Side-chain fit at a nanobody interface with a DUF2489 protein

A surface that mixes aromatic rings with carboxylates poses a chemical problem: a binder must cover the rings without depriving the charges of water or another polar partner. The target here, a DUF2489 domain-containing protein from Gammaproteobacteria, presented such a surface, mostly on helices. All complexes were computer models, so the binding outcomes drawn from them were predictions rather than measurements.

Target sequence: MATSKLPKEYAQVAAVAEQMLSGQIHYLDGALQLSRLRHAVGAYENDPDFFPFIGINHEIDNLPIPGGFEYADQTLRNQYESEINASVEWAKAHSLHQCQALAERFG

Starting nanobody: EVQLQASGGGLVQAGGSLRLSCAASGSNFMVSSMAWYRQSPGKERELVAKSTPYRTTYADSVKGRFTISNDAAKNTVDLQMNSLKPEDTAVYYCNAYVLVLYPDGIPKIDVWGQGTQVTVSS

Folding the sequences together gives this model.
Amino acid sequence: MATSKLPKEYAQVAAVAEQMLSGQIHYLDGALQLSRLRHAVGAYENDPDFFPFIGINHEIDNLPIPGGFEYADQTLRNQYESEINASVEWAKAHSLHQCQALAERFG
Amino acid sequence: EVQLQASGGGLVQAGGSLRLSCAASGSNFMVSSMAWYRQSPGKERELVAKSTPYRTTYADSVKGRFTISNDAAKNTVDLQMNSLKPEDTAVYYCNAYVLVLYPDGIPKIDVWGQGTQVTVSS
Repeated sequence: MATSKLPKEYAQVAAVAEQMLSGQIHYLDGALQLSRLRHAVGAYENDPDFFPFIGINHEIDNLPIPGGFEYADQTLRNQYESEINASVEWAKAHSLHQCQALAERFG
Repeated sequence: EVQLQASGGGLVQAGGSLRLSCAASGSNFMVSSMAWYRQSPGKERELVAKSTPYRTTYADSVKGRFTISNDAAKNTVDLQMNSLKPEDTAVYYCNAYVLVLYPDGIPKIDVWGQGTQVTVSS
């Protein structure tokens, strides 16, 4: 099956969402990517499928990791593993349905 | 509209226990944090316990006696209060910090419950 007219960014949203669902990427890293990708696919800030990833992005900023979660190396992520894992559980509780919906919508 | 419904207060003797519960309800919202505050007559409202996705915080006066627990999927927070003292007598308020999806934006708001009386007799 081919969808030759889909924008590159549509495929990227679907790929990120699928990788989050399969565990191929860290869920919080994927959530940051989805939050940013909404602009590239023309989704407004009130898009219900992207909404929870905007909220997760705000909460990642609250993690007490020097330099922030996104750029933390593995040593630093291990140091804050308990906080990060708790944030992942919270994030999935609020966003897993929307992650599935994005994979379908843009796939 | 997001609303908080609190329950579980009452009268108990010193040394006893109570469990408070609070649930957030509404449409298209996401709870960031939930907390319990309390207020005694003539005093300012004070934080008792707060739960964020990664951290819990307790007032010094309740550490070791109170336990906050959060269920993110149900948008609920409970406060288990053990070894209660007459000084714990207060109106207890549930608070939540929420993101709300509106047609024209995603505001962050503080929402407050109506309060529940806890009375600890000596």

Residues were numbered sequentially along each chain, not by an antibody scheme. Initially, the nanobody's CDR1 lay against target F51, W90 and H94, its CDR2 reached target E59, L63 and E83, and its CDR3 spanned target N46, F51 and H58. Each step mutated the parent sequence, meaning the best design so far.

Step 1 made Y54->K in CDR2, where tyrosine had packed against target N62, L63, P64 and E83 and hydrogen-bonded to the N62 backbone. The variant ranked about level with the parent and was not kept. Lysine retained target L63 and E83, while binder R55 gained a salt bridge to E83, perhaps offsetting the lost contacts.

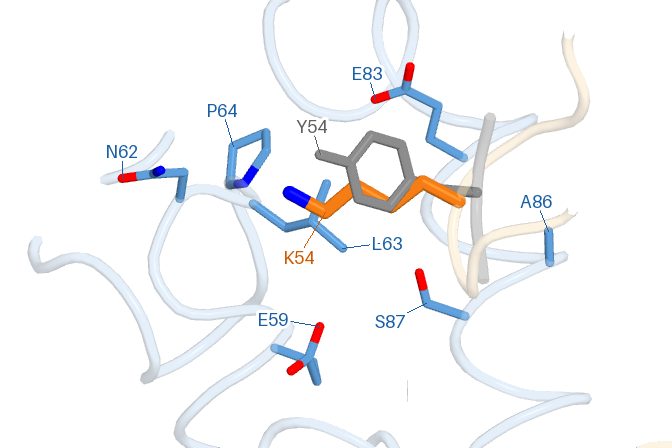
Y54->K near target N62, L63, P64 and E83, with the old side chain gray, the new one orange and target residues blue. Here and below, any dashes link polar atoms that lie close in one sampled model; some don't hold up in repeat predictions, and the text doesn't count them.

In step 2, L99->S replaced a CDR3 leucine that had rested on target F51 and G55. The mutation was predicted to impair binding and was dropped. Serine still met F51 but no longer reached G55. Glycine leaves room on a helix surface, and filling it probably required a larger side chain.

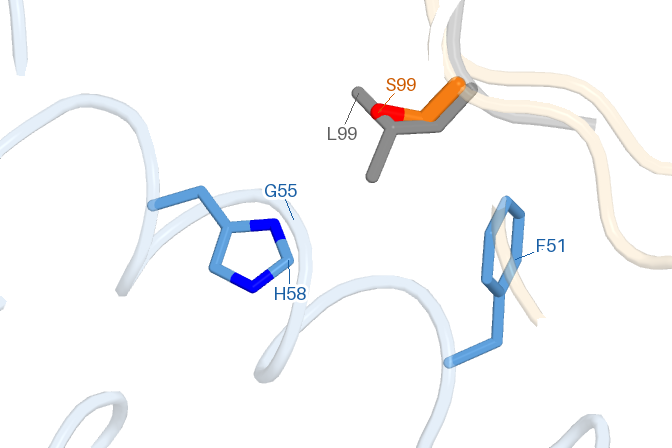
L99->S beside target F51, G55 and H58.

Step 3 paired Y54->H, at the tyrosine contacting target N62, L63, P64 and E83, with I106->K, at a CDR3 isoleucine against target E45, N46 and F51. The pair ranked far worse and was rejected. The binder could not be placed reliably, so contacts offered no explanation, and neither mutation could be blamed alone.

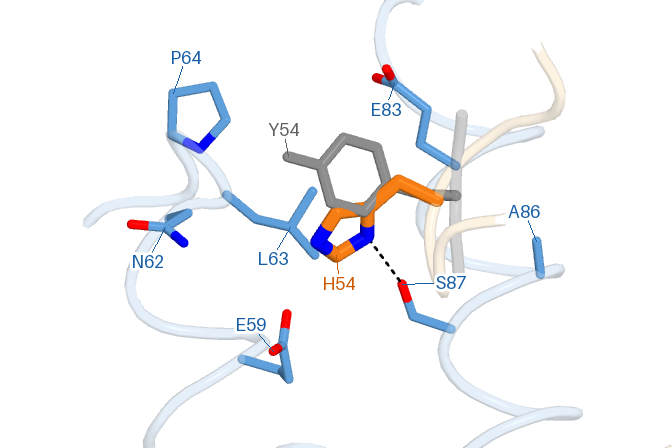
Y54->H with target N62, L63, P64 and E83.

Step 4 changed the same tyrosine by Y54->F and added L101->A, shortening a CDR3 leucine that had touched target N46, P48 and F51. Together they were predicted to improve binding, and both entered the parent sequence. Phenylalanine lost the hydrogen bond but preserved the tyrosine's packing, while alanine kept target N46 and F51 and released P48. Binder L99 also gained contact with target H58. The hydroxyl and the leucine's bulk appeared dispensable, although their effects were not separated.

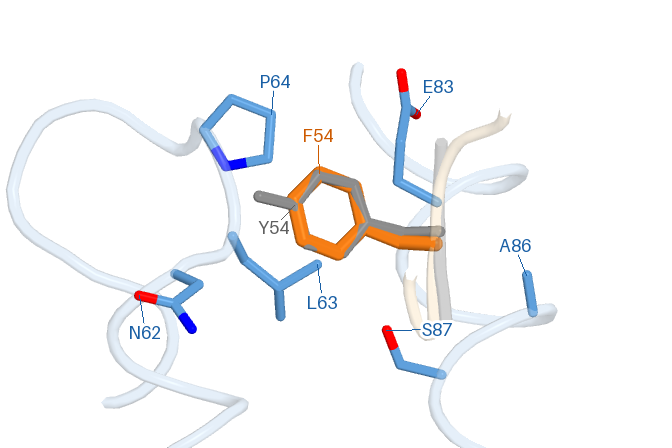
Y54->F among target N62, L63, P64 and E83.

Two CDR1 mutations, F29->L and S32->V, made up step 5. The phenylalanine had only grazed target F51, and the serine had hydrogen-bonded to target E59. Predicted binding was essentially unchanged, so the parent stood. Leucine remained peripheral, and valine lay against E59 without bonding to it, suggesting that the serine's hydrogen bond was replaceable.

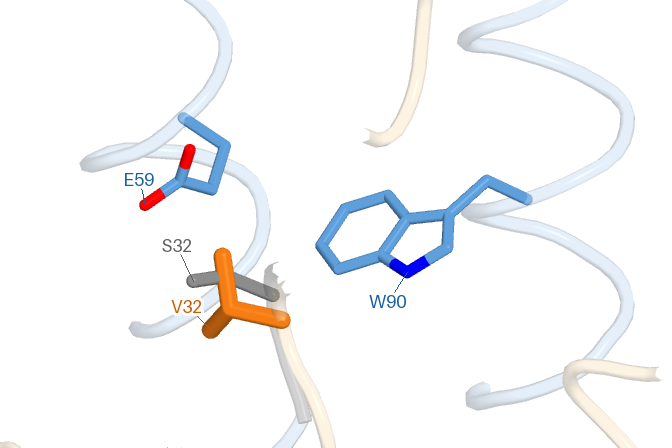
S32->V next to target E59 and W90.

Step 6 introduced N28->D at a CDR1 asparagine in marginal contact with target F51. The ranking hardly moved, and the parent was retained. Aspartate was equally marginal, its charge presumably too far outside the interface to matter.

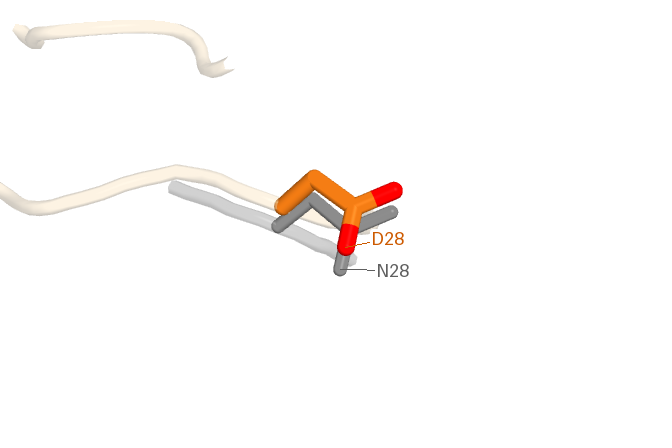
N28->D, with no target residue close enough to be drawn.

In step 7, M30->F replaced the CDR1 methionine nestled among target F51, P52, G55, W90 and H94. This ranked far worse and was discarded. Phenylalanine kept those neighbors and added target I56, but the backbone of binder V31 lost its hydrogen bond to target W90. The rigid ring may have displaced the loop where flexible methionine had fitted.

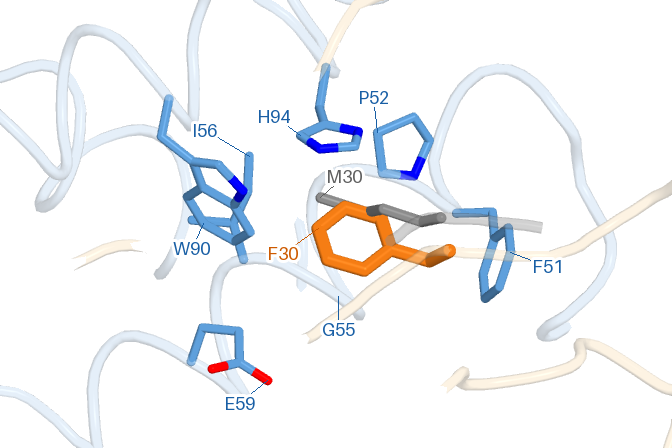
M30->F among target F51, P52, I56, W90 and H94.

Step 8 made L99->Y, at a leucine that by then lay against target F51 and H58. The design ranked better and became the parent sequence. Tyrosine covered target F51, G55, H58 and E59 and hydrogen-bonded to E59, which lost its bond to binder S32. The backbone of binder V31 also gained a hydrogen bond to target H94. A ring tipped with a hydroxyl plausibly suited this mixed patch, covering the helix while giving the carboxylate a partner.

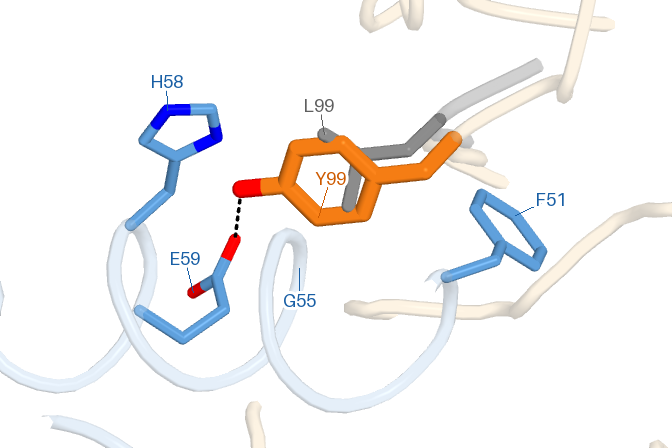
L99->Y beside target F51, G55, H58 and E59.

Step 9 combined P53->L, at a CDR2 proline against target E59 and W90, with Y102->T, at a CDR3 tyrosine skimming target N46. The combination was predicted to impair binding severely and was set aside. Leucine touched target S87 and W90 but left E59, and the threonine backbone hydrogen-bonded to N46. Binder V31 and A72 both lost contacts with target H94, suggesting a shifted fit that could not be assigned to either mutation.

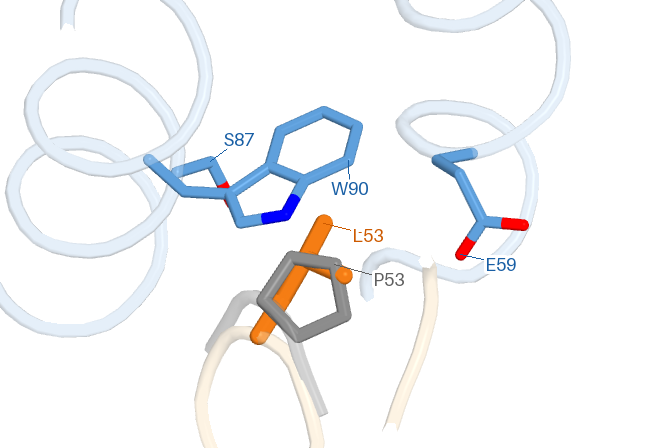
P53->L near target E59, S87 and W90.

In step 10, G105->L added a side chain to a CDR3 glycine that had brushed target E45. The variant ranked much like the parent and was not adopted. Leucine found no lasting partner on the target, which probably explained its neutrality.

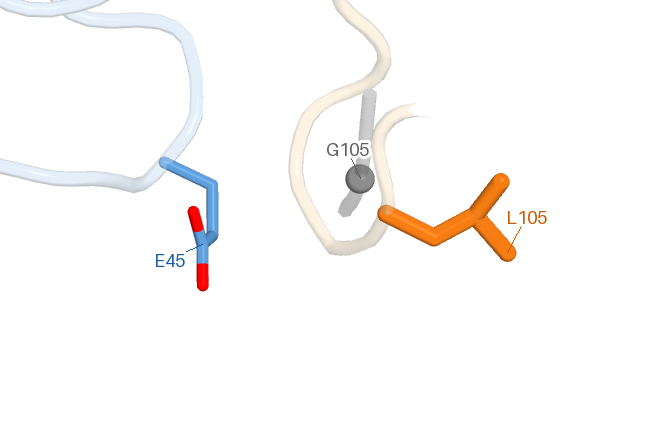
G105->L with target E45.

Step 11 applied A101->Y to the alanine touching target N46 and F51. It ranked far worse, so alanine stayed. Tyrosine kept both contacts, reached target E45 and hydrogen-bonded to the N46 backbone. These gains did not explain the result, although a bulky ring may have been hard to accommodate beside this target loop.

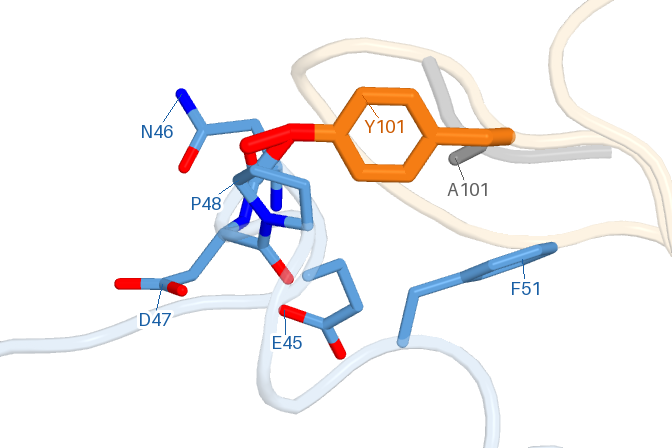
A101->Y beside target E45, N46, P48 and F51.

Step 12 made P53->M at the proline lying on target E59 and W90. No clear change in binding was predicted, and proline was retained. Methionine added target L63 and S87, and CDR3 formed backbone hydrogen bonds with target E45 and N46, but binder V31 lost its bonds to target W90 and H94. The gains and losses may have canceled.

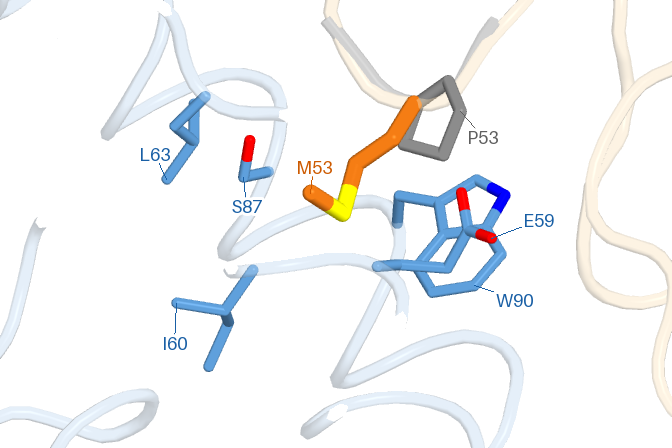
P53->M among target E59, L63, S87 and W90.

The same proline underwent P53->I in step 13. This mutation was predicted to impair binding and was not carried forward. Isoleucine kept target E59 and W90 and added S87, while binder V31 lost its bond to target H94. A branched side chain possibly fitted here less easily than compact proline or pliable methionine.

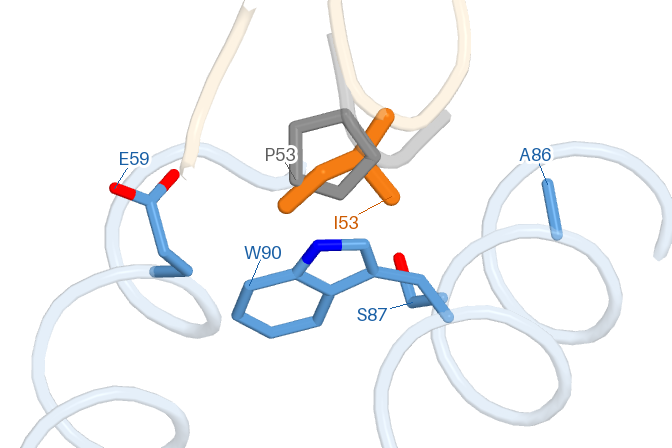
P53->I near target E59, S87 and W90.

Step 14 joined S32->G with K108->R in CDR3. In the parent, the serine rested against target E59, and the lysine formed a salt bridge to it. The double mutant ranked worse and was dropped. Glycine only grazed target E59 and W90, and arginine scarcely reached target E59 and N62. Loosening the hold on E59 was the likely cost, though each mutation's share was unknown.

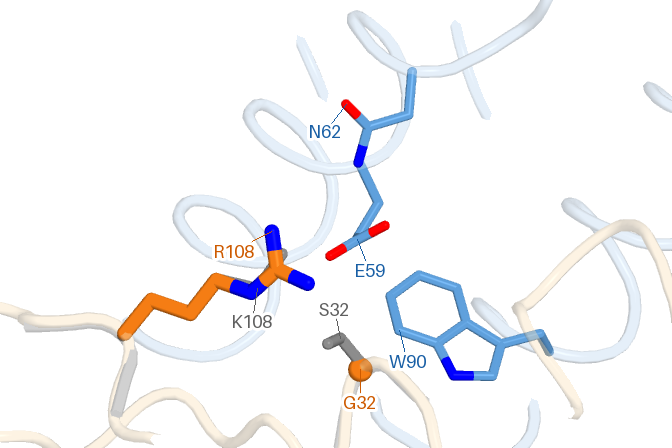
S32->G and K108->R with target E59, N62 and W90.

Step 15 combined V31->N, at the valine whose backbone bonded to target W90 and H94, with I106->L, at the isoleucine then covering target F51 and I54. The pair was predicted to impair binding and was rejected. Both replacements preserved those contacts, yet binder M30 and Y99 lost their packing against target F51. Either mutation might have disturbed the fit around that ring indirectly.

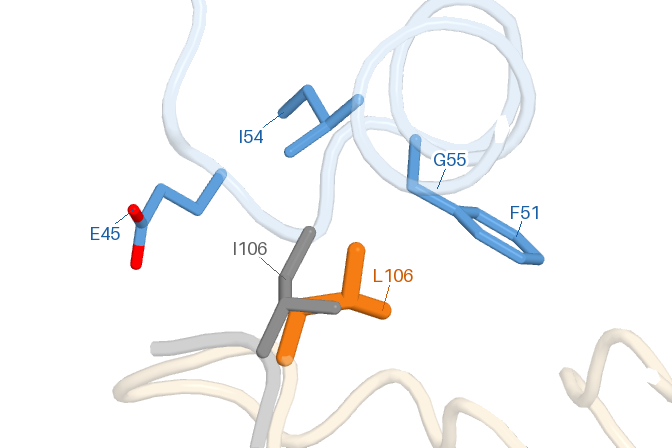
I106->L beside target E45, F51, I54 and G55.

In step 16, S32->Q lengthened the serine against target E59, and D104->I replaced a CDR3 aspartate lacking any consistent target contact. The result ranked far worse and was discarded. Glutamine hydrogen-bonded to E59, and isoleucine brushed target E45. However, binder P53 lost target E59, and binder F54 lost target N62 and P64. Glutamine may have crowded CDR2 aside, but its effect was not isolated.

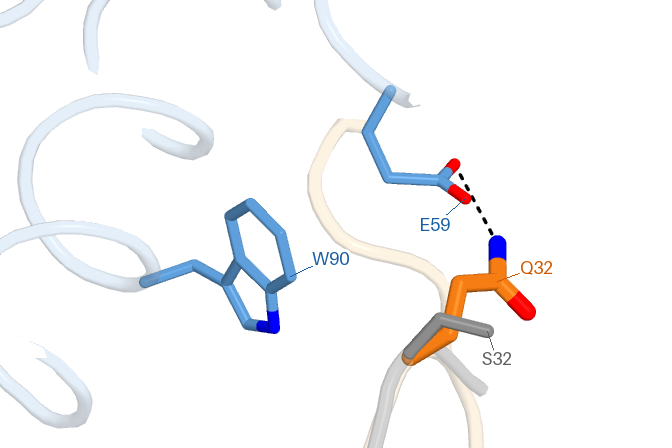
S32->Q next to target E59 and W90.

The best design was therefore that of step 8, carrying Y54->F, L101->A and L99->Y. It ranked far better than the starting nanobody, and its interface was predicted with confidence.

Final sequence: EVQLQASGGGLVQAGGSLRLSCAASGSNFMVSSMAWYRQSPGKERELVAKSTPFRTTYADSVKGRFTISNDAAKNTVDLQMNSLKPEDTAVYYCNAYVYVAYPDGIPKIDVWGQGTQVTVSS

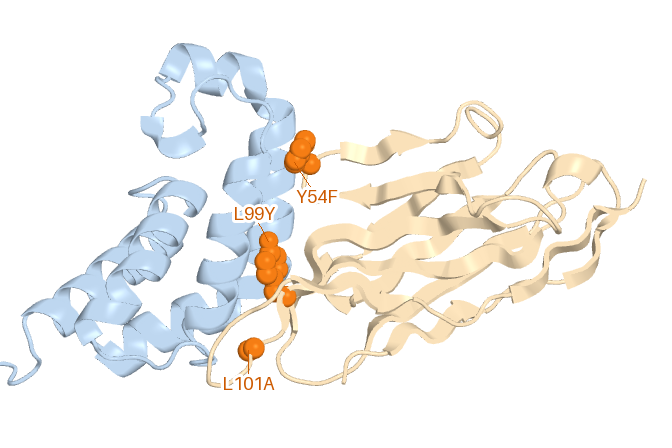
The final complex, with the target pale blue, the binder pale orange and the side chains that differ from the start as orange spheres.

Overall, the predictions favored closely fitted nonpolar side chains, with polar partners for target E59. On the binder, that meant flexible M30 between target F51 and W90, the V31 backbone bonded to target W90 and H94, and I106 over target F51 and I54. Binder Y99 supplied both a ring for the helix surface and a hydroxyl for target E59, supported by small S32 and positively charged K108. Proline or methionine suited binder position 53, while phenylalanine at 54 and alanine at 101 were favored as a pair. The predictions argued against aromatic bulk at binder positions 30 and 101, serine at 99 and probably branched side chains at 53, and showed no benefit from the peripheral mutations at 28 and 105.